An arginine stood out at this site on a reelin domain-containing protein from oysters (Ostreidae), as the only charged residue on the strands there. The binder was a 63-residue helical minibinder.

Target sequence: MLSFAVFAGVLAVTYSHLCLFSPPQRGTVDGINKAGSADCLLLSGPCGGRPRGSMVTKVTAGQKLRVTFQKNLDHWDHTHGDFKIKIGEETGHLQTLSTIRDNGEPSLYVYSTEVTVPNGLPAQSILQVTYETKNSAAPAVFYQCSDLMVE

Starting binder: QSAFQKILQFAVKVLQEAPSFSPKFSKKFIDKLKKLAKKLKVSKEDADFIVEIAENIIKLKQQ

In silico complex, binder last:
Amino acid sequence: MLSFAVFAGVLAVTYSHLCLFSPPQRGTVDGINKAGSADCLLLSGPCGGRPRGSMVTKVTAGQKLRVTFQKNLDHWDHTHGDFKIKIGEETGHLQTLSTIRDNGEPSLYVYSTEVTVPNGLPAQSILQVTYETKNSAAPAVFYQCSDLMVE
Amino acid sequence: QSAFQKILQFAVKVLQEAPSFSPKFSKKFIDKLKKLAKKLKVSKEDADFIVEIAENIIKLKQQ
Repeated sequence: MLSFAVFAGVLAVTYSHLCLFSPPQRGTVDGINKAGSADCLLLSGPCGGRPRGSMVTKVTAGQKLRVTFQKNLDHWDHTHGDFKIKIGEETGHLQTLSTIRDNGEPSLYVYSTEVTVPNGLPAQSILQVTYETKNSAAPAVFYQCSDLMVE
Repeated sequence: QSAFQKILQFAVKVLQEAPSFSPKFSKKFIDKLKKLAKKLKVSKEDADFIVEIAENIIKLKQQ
């Protein structure tokens, strides 16, 4: 198990960090120019306890949507995982649209991929990105959400 | 590392270090990003998207 600690260059980090740039994430994005932003450290599904905000992205079924997110802090061990882009009702089932392998890109690396907005979504939906690390000692999932209005 | 990646990381750094986002600063910085995207031969689609992301970050930090 790894904990983030100051100084001596000996850092034990149990957490990865994930921030979502587009569609813009729910809540704030402070400190994203450095690894270890608290705004990228959301450990509880679906959206880290952050409420729906005023930055709502309008989408339609069939729309191509470019999703851009930051691995704010890379997991230091060799056991990389993946990112999943999901969409749906916040309190219901989330449909997986894409899976992006974590290939060991460094902290602050920005991923960008295109997904297609599916049919049948409720008007107030979310786009969720998860980062699942495959650390066998302490596997963890990190969450970030964008608020959608499906028209 | 791609030009898209380099420009975005530059934008993130500048926007996180900026003390404030006056309309003049924001316009000037967006214009700088467009010029940089052109210089590094980023596609129009990618350049427009870099601008969108920068505008999203500005809005998120001002709320």

All structures and effects on binding were computed with a model, not measured. Edited residues are the binder's, and the partners they touch are the target's.

## Variant 1

The edits were aspartate 46 to serine and leucine 60 to phenylalanine. Asp46 had formed a salt bridge with that arginine, Arg66, while Leu60 lay against Pro24, Gln25, Val29 and Met55. This was a far poorer predicted binder, with no reliable pose. Either the lost charge or the bulky ring could have been responsible.

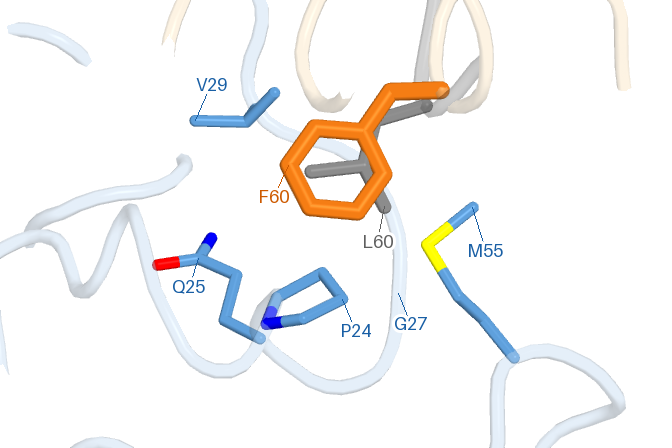
Leucine 60 (gray) to phenylalanine (orange), with target Pro24, Val29 and Met55 in blue. These views use one predicted model apiece and draw its polar contacts as dashes; a bond that most other predictions lack is treated as absent in the text.

## Variant 2

Helix 1 took phenylalanine 4 to isoleucine, glutamine 5 to lysine, glutamine 16 to lysine and glutamate 17 to leucine. Phe4 had rested on Arg66 and Ser112, and Glu17 had grazed Asn33. Gln5 had hydrogen-bonded to the Val110 backbone, and Gln16 to that of Val29 and Gly31. The modelled interface deteriorated sharply, leaving no trustworthy placement. Lysines may have been poor substitutes for those backbone-binding amides.

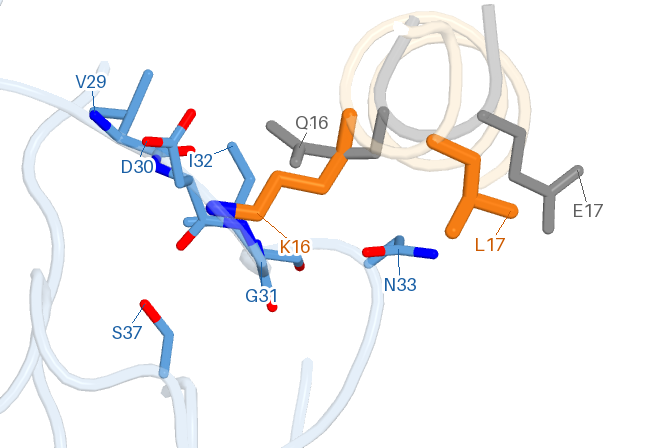
Glutamine 16 to lysine and glutamate 17 to leucine, overlaid on the parent pose near target Val29 to Asn33.

## Variant 3

This combined phenylalanine 4 to tyrosine, valine 12 to leucine, glutamine 16 to serine and leucine 60 to glutamine. Val12 had touched Phe21, Ile32 and Asn33, and the others had their starting contacts. The result was a much poorer predicted binder. Gln60 bonded to the backbone of Gln25 and Gly27, but Tyr4 only skimmed the target, Leu12 kept just Phe21, and Ser16 made no backbone bonds. Helix 1 had apparently loosened.

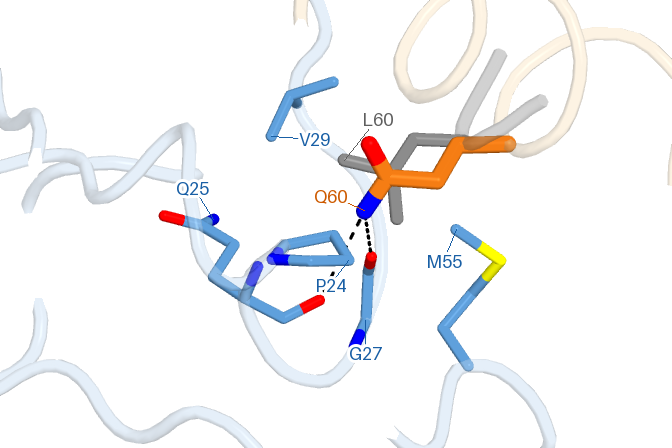
Leucine 60 to glutamine beside target Gln25, Gly27, Val29 and Met55.

## Variant 4

Next came glutamine 5 to methionine and isoleucine 57 to methionine. Gln5 had lain on Tyr109 and Val110, while Ile57 brushed Val29 and Ile32. The modelled interface deteriorated. Neither methionine packed well, and Met5 lost the backbone bond to Val110, a plausible cost of removing a polar group.

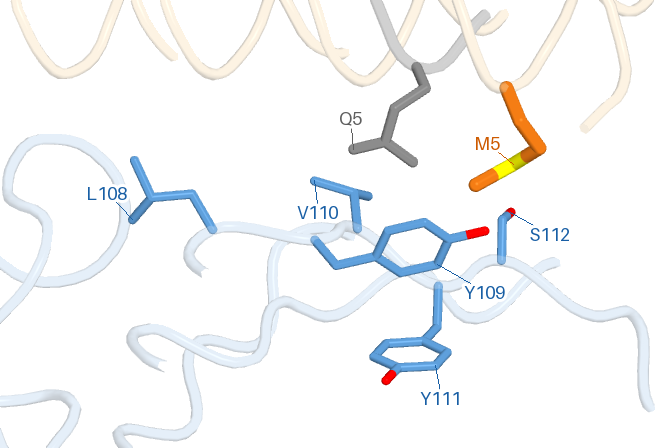
Glutamine 5 to methionine by target Tyr109, Val110 and Ser112.

## Variant 5

Phenylalanine 4 to tyrosine and valine 12 to leucine returned, with glutamine 5 to glutamate and phenylalanine 49 to isoleucine. Phe49 had covered Ser22, Arg66 and Thr68, near Phe4's patch; Gln5 had held Val110, and Val12 had met Phe21. This was a better predicted binder and became the parent sequence.

Ile49 packed on Arg66 and Ser112, and Leu12 on Phe21 and Asn33, while Tyr4 and Glu5 made only glancing contact. The binder's Glu45 took over the Arg66 salt bridge from Asp46 and no longer sat near the target's Glu114. Relief of that repulsion may have helped, but no single edit could be credited.

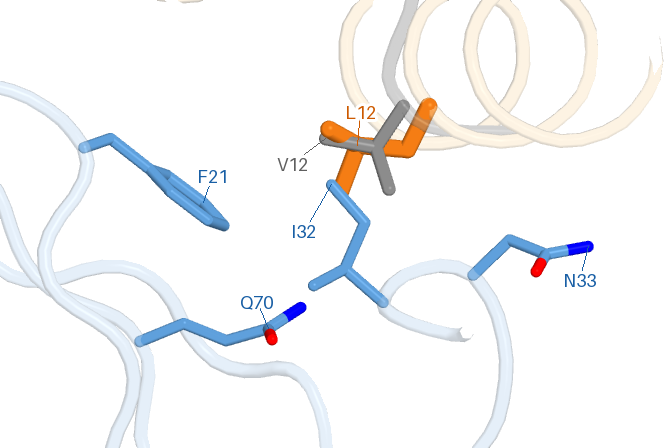
Valine 12 to leucine among target Phe21, Ile32 and Asn33.

## Variant 6

The edits were leucine 8 to valine, leucine 12 to phenylalanine, glutamate 52 to glutamine and isoleucine 53 to lysine. Leu8 had touched Val110, Glu52 had bonded to Ser22, and Leu12 and Ile53 had shared Phe21. The modelled interface deteriorated badly, and no dependable pose emerged. Crowding Phe21 with a ring and a charge was one possible cause.

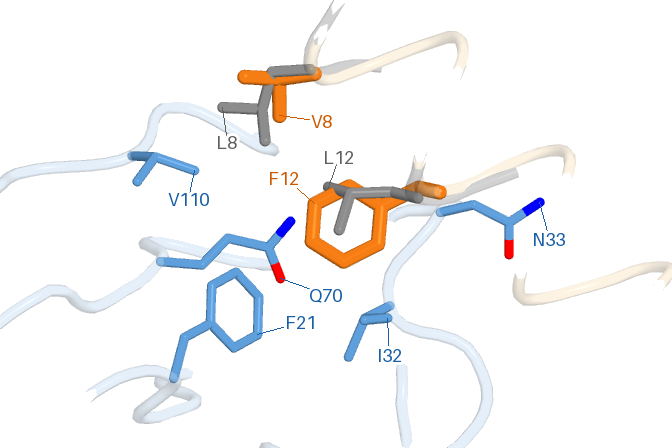
Leucine 12 to phenylalanine and leucine 8 to valine, overlaid on the parent pose near target Phe21 and Val110.

## Variant 7

Glutamine 16 to serine and leucine 60 to glutamine were tried on the new parent. Gln16 had bonded to the Gly31 backbone, and Leu60 still lay by Pro24, Val29 and Met55. The modelled interface improved, and both edits were carried forward.

The binder shifted. Ser16 settled on Ile32 and Asn33, and Gln60 on Thr28, hydrogen-bonding to the Val29 backbone. The binder's Gln1 reached Tyr109 and Val110, though Glu45 lost its salt bridge. Both edits had been in variant 3, so their value seemed to depend on the residues at binder positions 5 and 49.

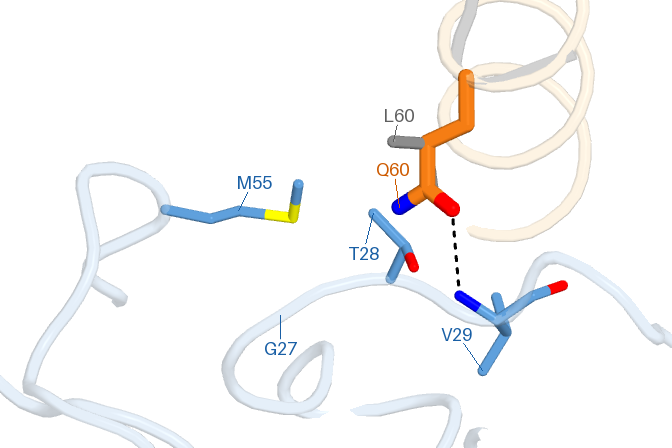
Leucine 60 to glutamine near target Thr28 and Val29, with the old binder overlaid on the new pose.

## Variant 8

Glutamine 1 to tyrosine replaced a residue that packed on Tyr109 and bonded to the Val110 backbone. It gave a poorer predicted binder. Tyr1 found no lasting partner, the pose moved, and the binder's Tyr4 lost Arg66 and Thr68. Gln1 had probably helped pin this end.

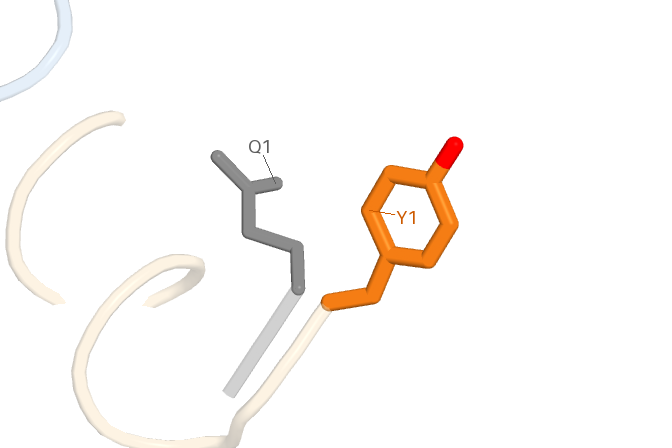
Glutamine 1 to tyrosine, with the old binder overlaid on the new pose and no target residue close enough to draw.

## Variant 9

Leucine 8 to valine was tested alone. In the current pose, Leu8 only grazed Thr68 and Val110. The modelled interface improved, making this the parent sequence. Val8 packed against both residues, and the binder's Asn56 gained Met55. The shorter side chain probably let the helix sit more snugly on the strands.

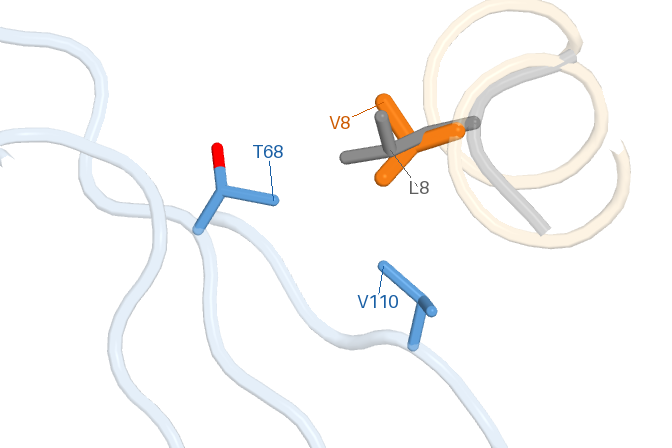
Leucine 8 to valine against target Thr68 and Val110.

## Variant 10

This made tyrosine 4 to glutamate, leucine 12 to asparagine, serine 16 to threonine and glutamine 60 to phenylalanine. Tyr4 had bonded to Thr68, Ser16 to Asn33 and Gln60 to Val29, while Leu12 covered Phe21 and Ile32. A far poorer predicted binder resulted, without a credible pose. Stripping nonpolar surface from positions 4 and 12 may have contributed.

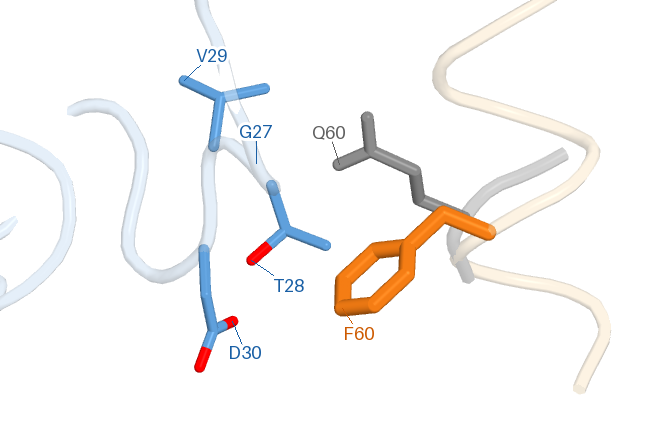
Glutamine 60 to phenylalanine, overlaid on the parent pose by target Thr28 and Val29.

## Variant 11

Isoleucine 53 to methionine altered a residue nestled against Phe21, Ser22 and Thr68. The modelled interface deteriorated. Met53 kept the same partners, so the contacts explained little; the stiffer, branched isoleucine may have fitted better.

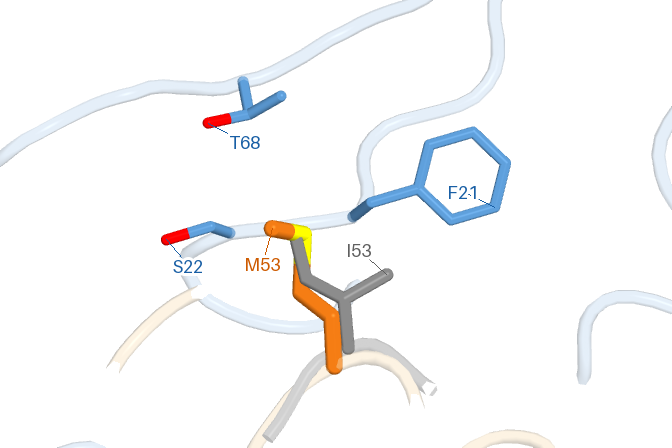
Isoleucine 53 to methionine beside target Phe21, Ser22 and Thr68.

## Variant 12

The edits were tyrosine 4 to methionine, isoleucine 49 to arginine, isoleucine 53 to phenylalanine and isoleucine 57 to methionine. Tyr4 and Ile49 had lain on Arg66, and Ile53 and Ile57 on Phe21. This was a much poorer predicted binder that could not be placed with confidence. Charge repulsion at Arg66 and crowding at Phe21 were both plausible.

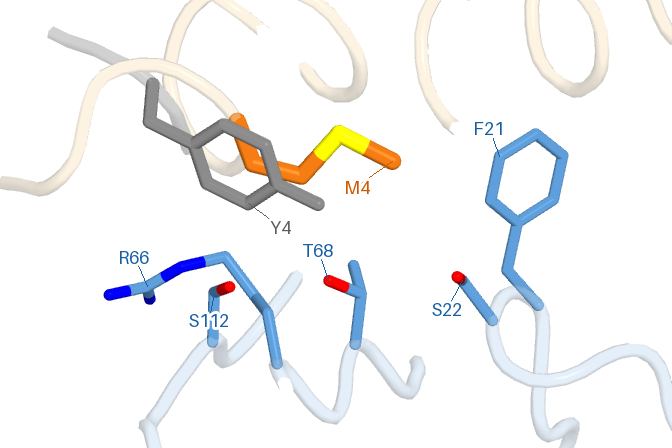
Tyrosine 4 to methionine near target Arg66, Thr68 and Ser112.

## Variant 13

Here tyrosine 4 to isoleucine joined glutamate 5 to methionine, leucine 12 to alanine and aspartate 46 to glutamate. Tyr4 and Asp46 had both engaged Arg66, Glu5 had bonded to Ser112, and Leu12 had covered Phe21. The modelled interface deteriorated greatly. In a shifted pose, Ile4 and Glu46 had no stable partners, Met5 moved to Pro106, Leu108 and Tyr109, and Ala12 lost Phe21. Several anchors seemed to have gone together.

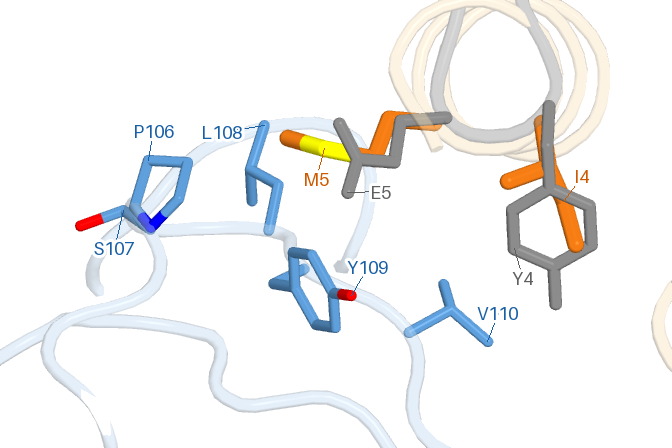
Glutamate 5 to methionine and tyrosine 4 to isoleucine near target Pro106 to Val110, with the old binder overlaid on the new pose.

## Variant 14

Serine 16 to glutamate changed a residue that touched Ile32 and bonded to Asn33. It made a poorer predicted binder. Glu16 kept the Asn33 bond but lost Ile32, suggesting that a small side chain sat closer to this loop.

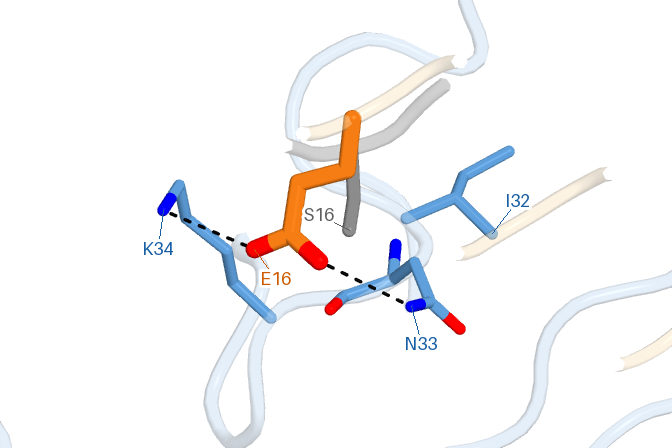
Serine 16 to glutamate beside target Ile32, Asn33 and Lys34.

## Variant 15

Glutamine 1 to glutamate was paired with glutamine 60 to aspartate. The glutamines had bonded to the backbone of Val110 and Val29, respectively. The modelled interface deteriorated. Asp60 preserved its contacts, whereas Glu1 only brushed Tyr109, perhaps because a carboxylate cannot donate a hydrogen bond.

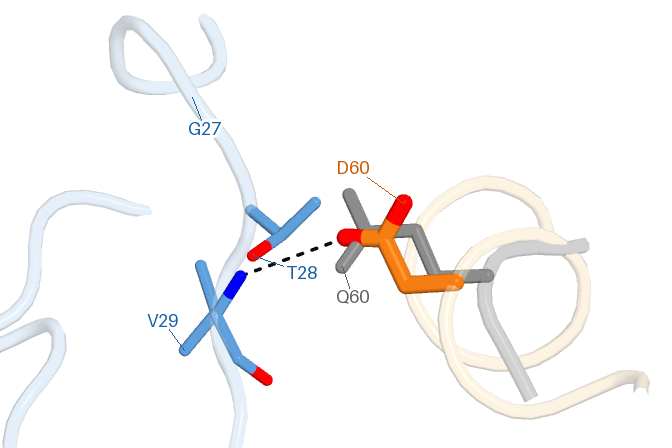
Glutamine 60 to aspartate by target Thr28 and Val29.

## Variant 16

Aspartate 46 to alanine changed the residue that again formed the salt bridge with Arg66. The variant was a far poorer predicted binder. Ala46 made no steady contact, the pose slid, and the binder's Gln1 lost its partners while Tyr4 left Arg66. The charge pair had apparently helped hold the whole arrangement.

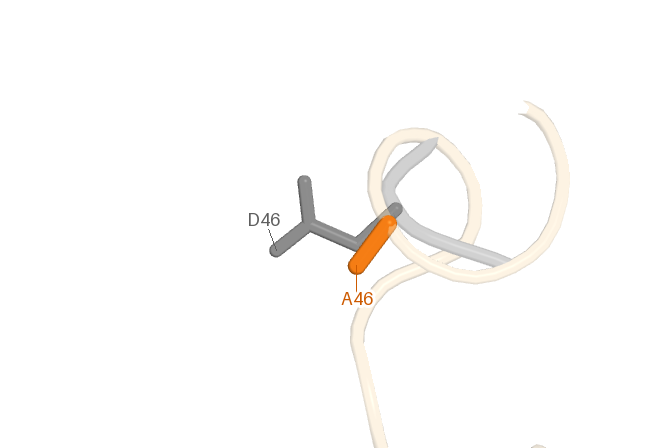
Aspartate 46 to alanine, with the old binder overlaid on the new pose and no target residue in drawing range.

## Variant 17

The edits were glutamine 1 to isoleucine and isoleucine 53 to threonine. Gln1 had held Tyr109 and Val110, and Ile53 had spanned Phe21, Ser22 and Thr68. The modelled interface deteriorated severely. Ile1 retained Tyr109 without the backbone bond, and the smaller Thr53 reached only Phe21. Both losses probably mattered.

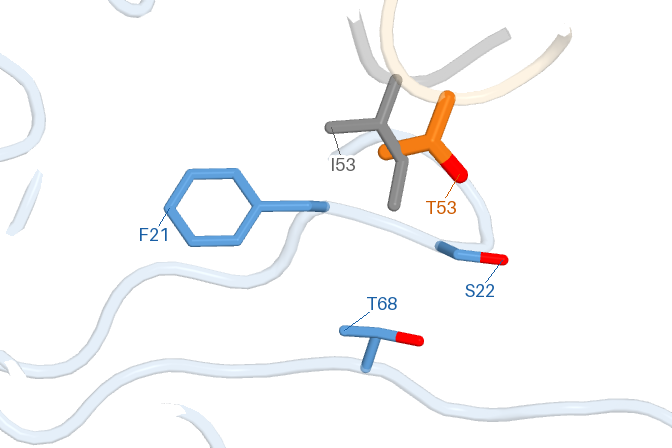
Isoleucine 53 to threonine beside target Phe21, Ser22 and Thr68.

## Variant 18

Glutamate 5 to arginine replaced a residue that lay along Val110, Tyr111 and Ser112, bonding to the serine's backbone and side chain. This was a much poorer predicted binder. Arg5 bonded to Tyr109 instead, and the binder's Gln1 lost its hold there. Arginine likely could not replace an acceptor at Ser112, and may have displaced Gln1.

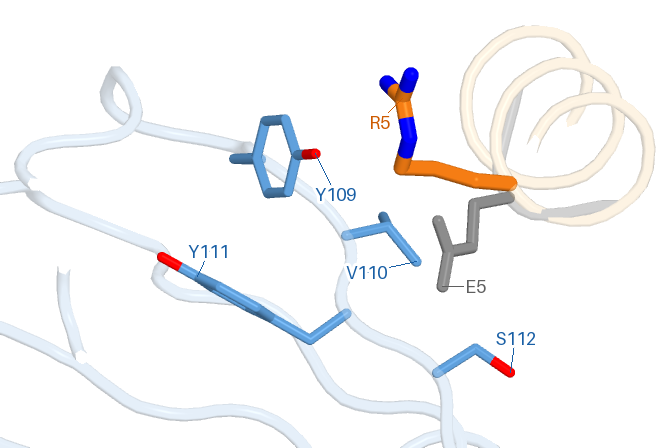
Glutamate 5 to arginine along target Tyr109 to Ser112.

## What this target wants

Variant 9 was the best overall, a far better predicted binder than the start, with a confidently modelled interface. It carried the edits from variants 5, 7 and 9.

Final binder: QSAYEKIVQFALKVLSEAPSFSPKFSKKFIDKLKKLAKKLKVSKEDADIIVEIAENIIKQKQQ

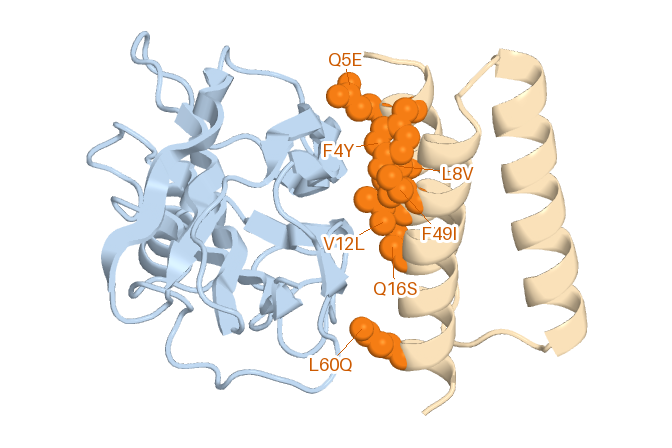
The final complex, with the target pale blue, the binder pale orange and the changed side chains as orange spheres.

The predictions favored an acid facing the target's Arg66, here binder Asp46, with Tyr4 and Ile49 packed alongside. They favored aliphatic binder residues Leu12, Ile53 and Ile57 around the target's Phe21, and a compact Val8 over its Thr68 and Val110. Binder Gln1, Glu5 and Gln9 supplied hydrogen bonds to the target strand from Val110 to Ser112, while a small Ser16 and a polar Gln60 suited the loop from Thr28 to Asn33.

Single edits argued against alanine at binder position 46, arginine at 5, tyrosine at 1, glutamate at 16 and methionine at 53. Extra rings or charges near the target's Phe21 also looked unfavorable, though they were only tried in combination with other edits.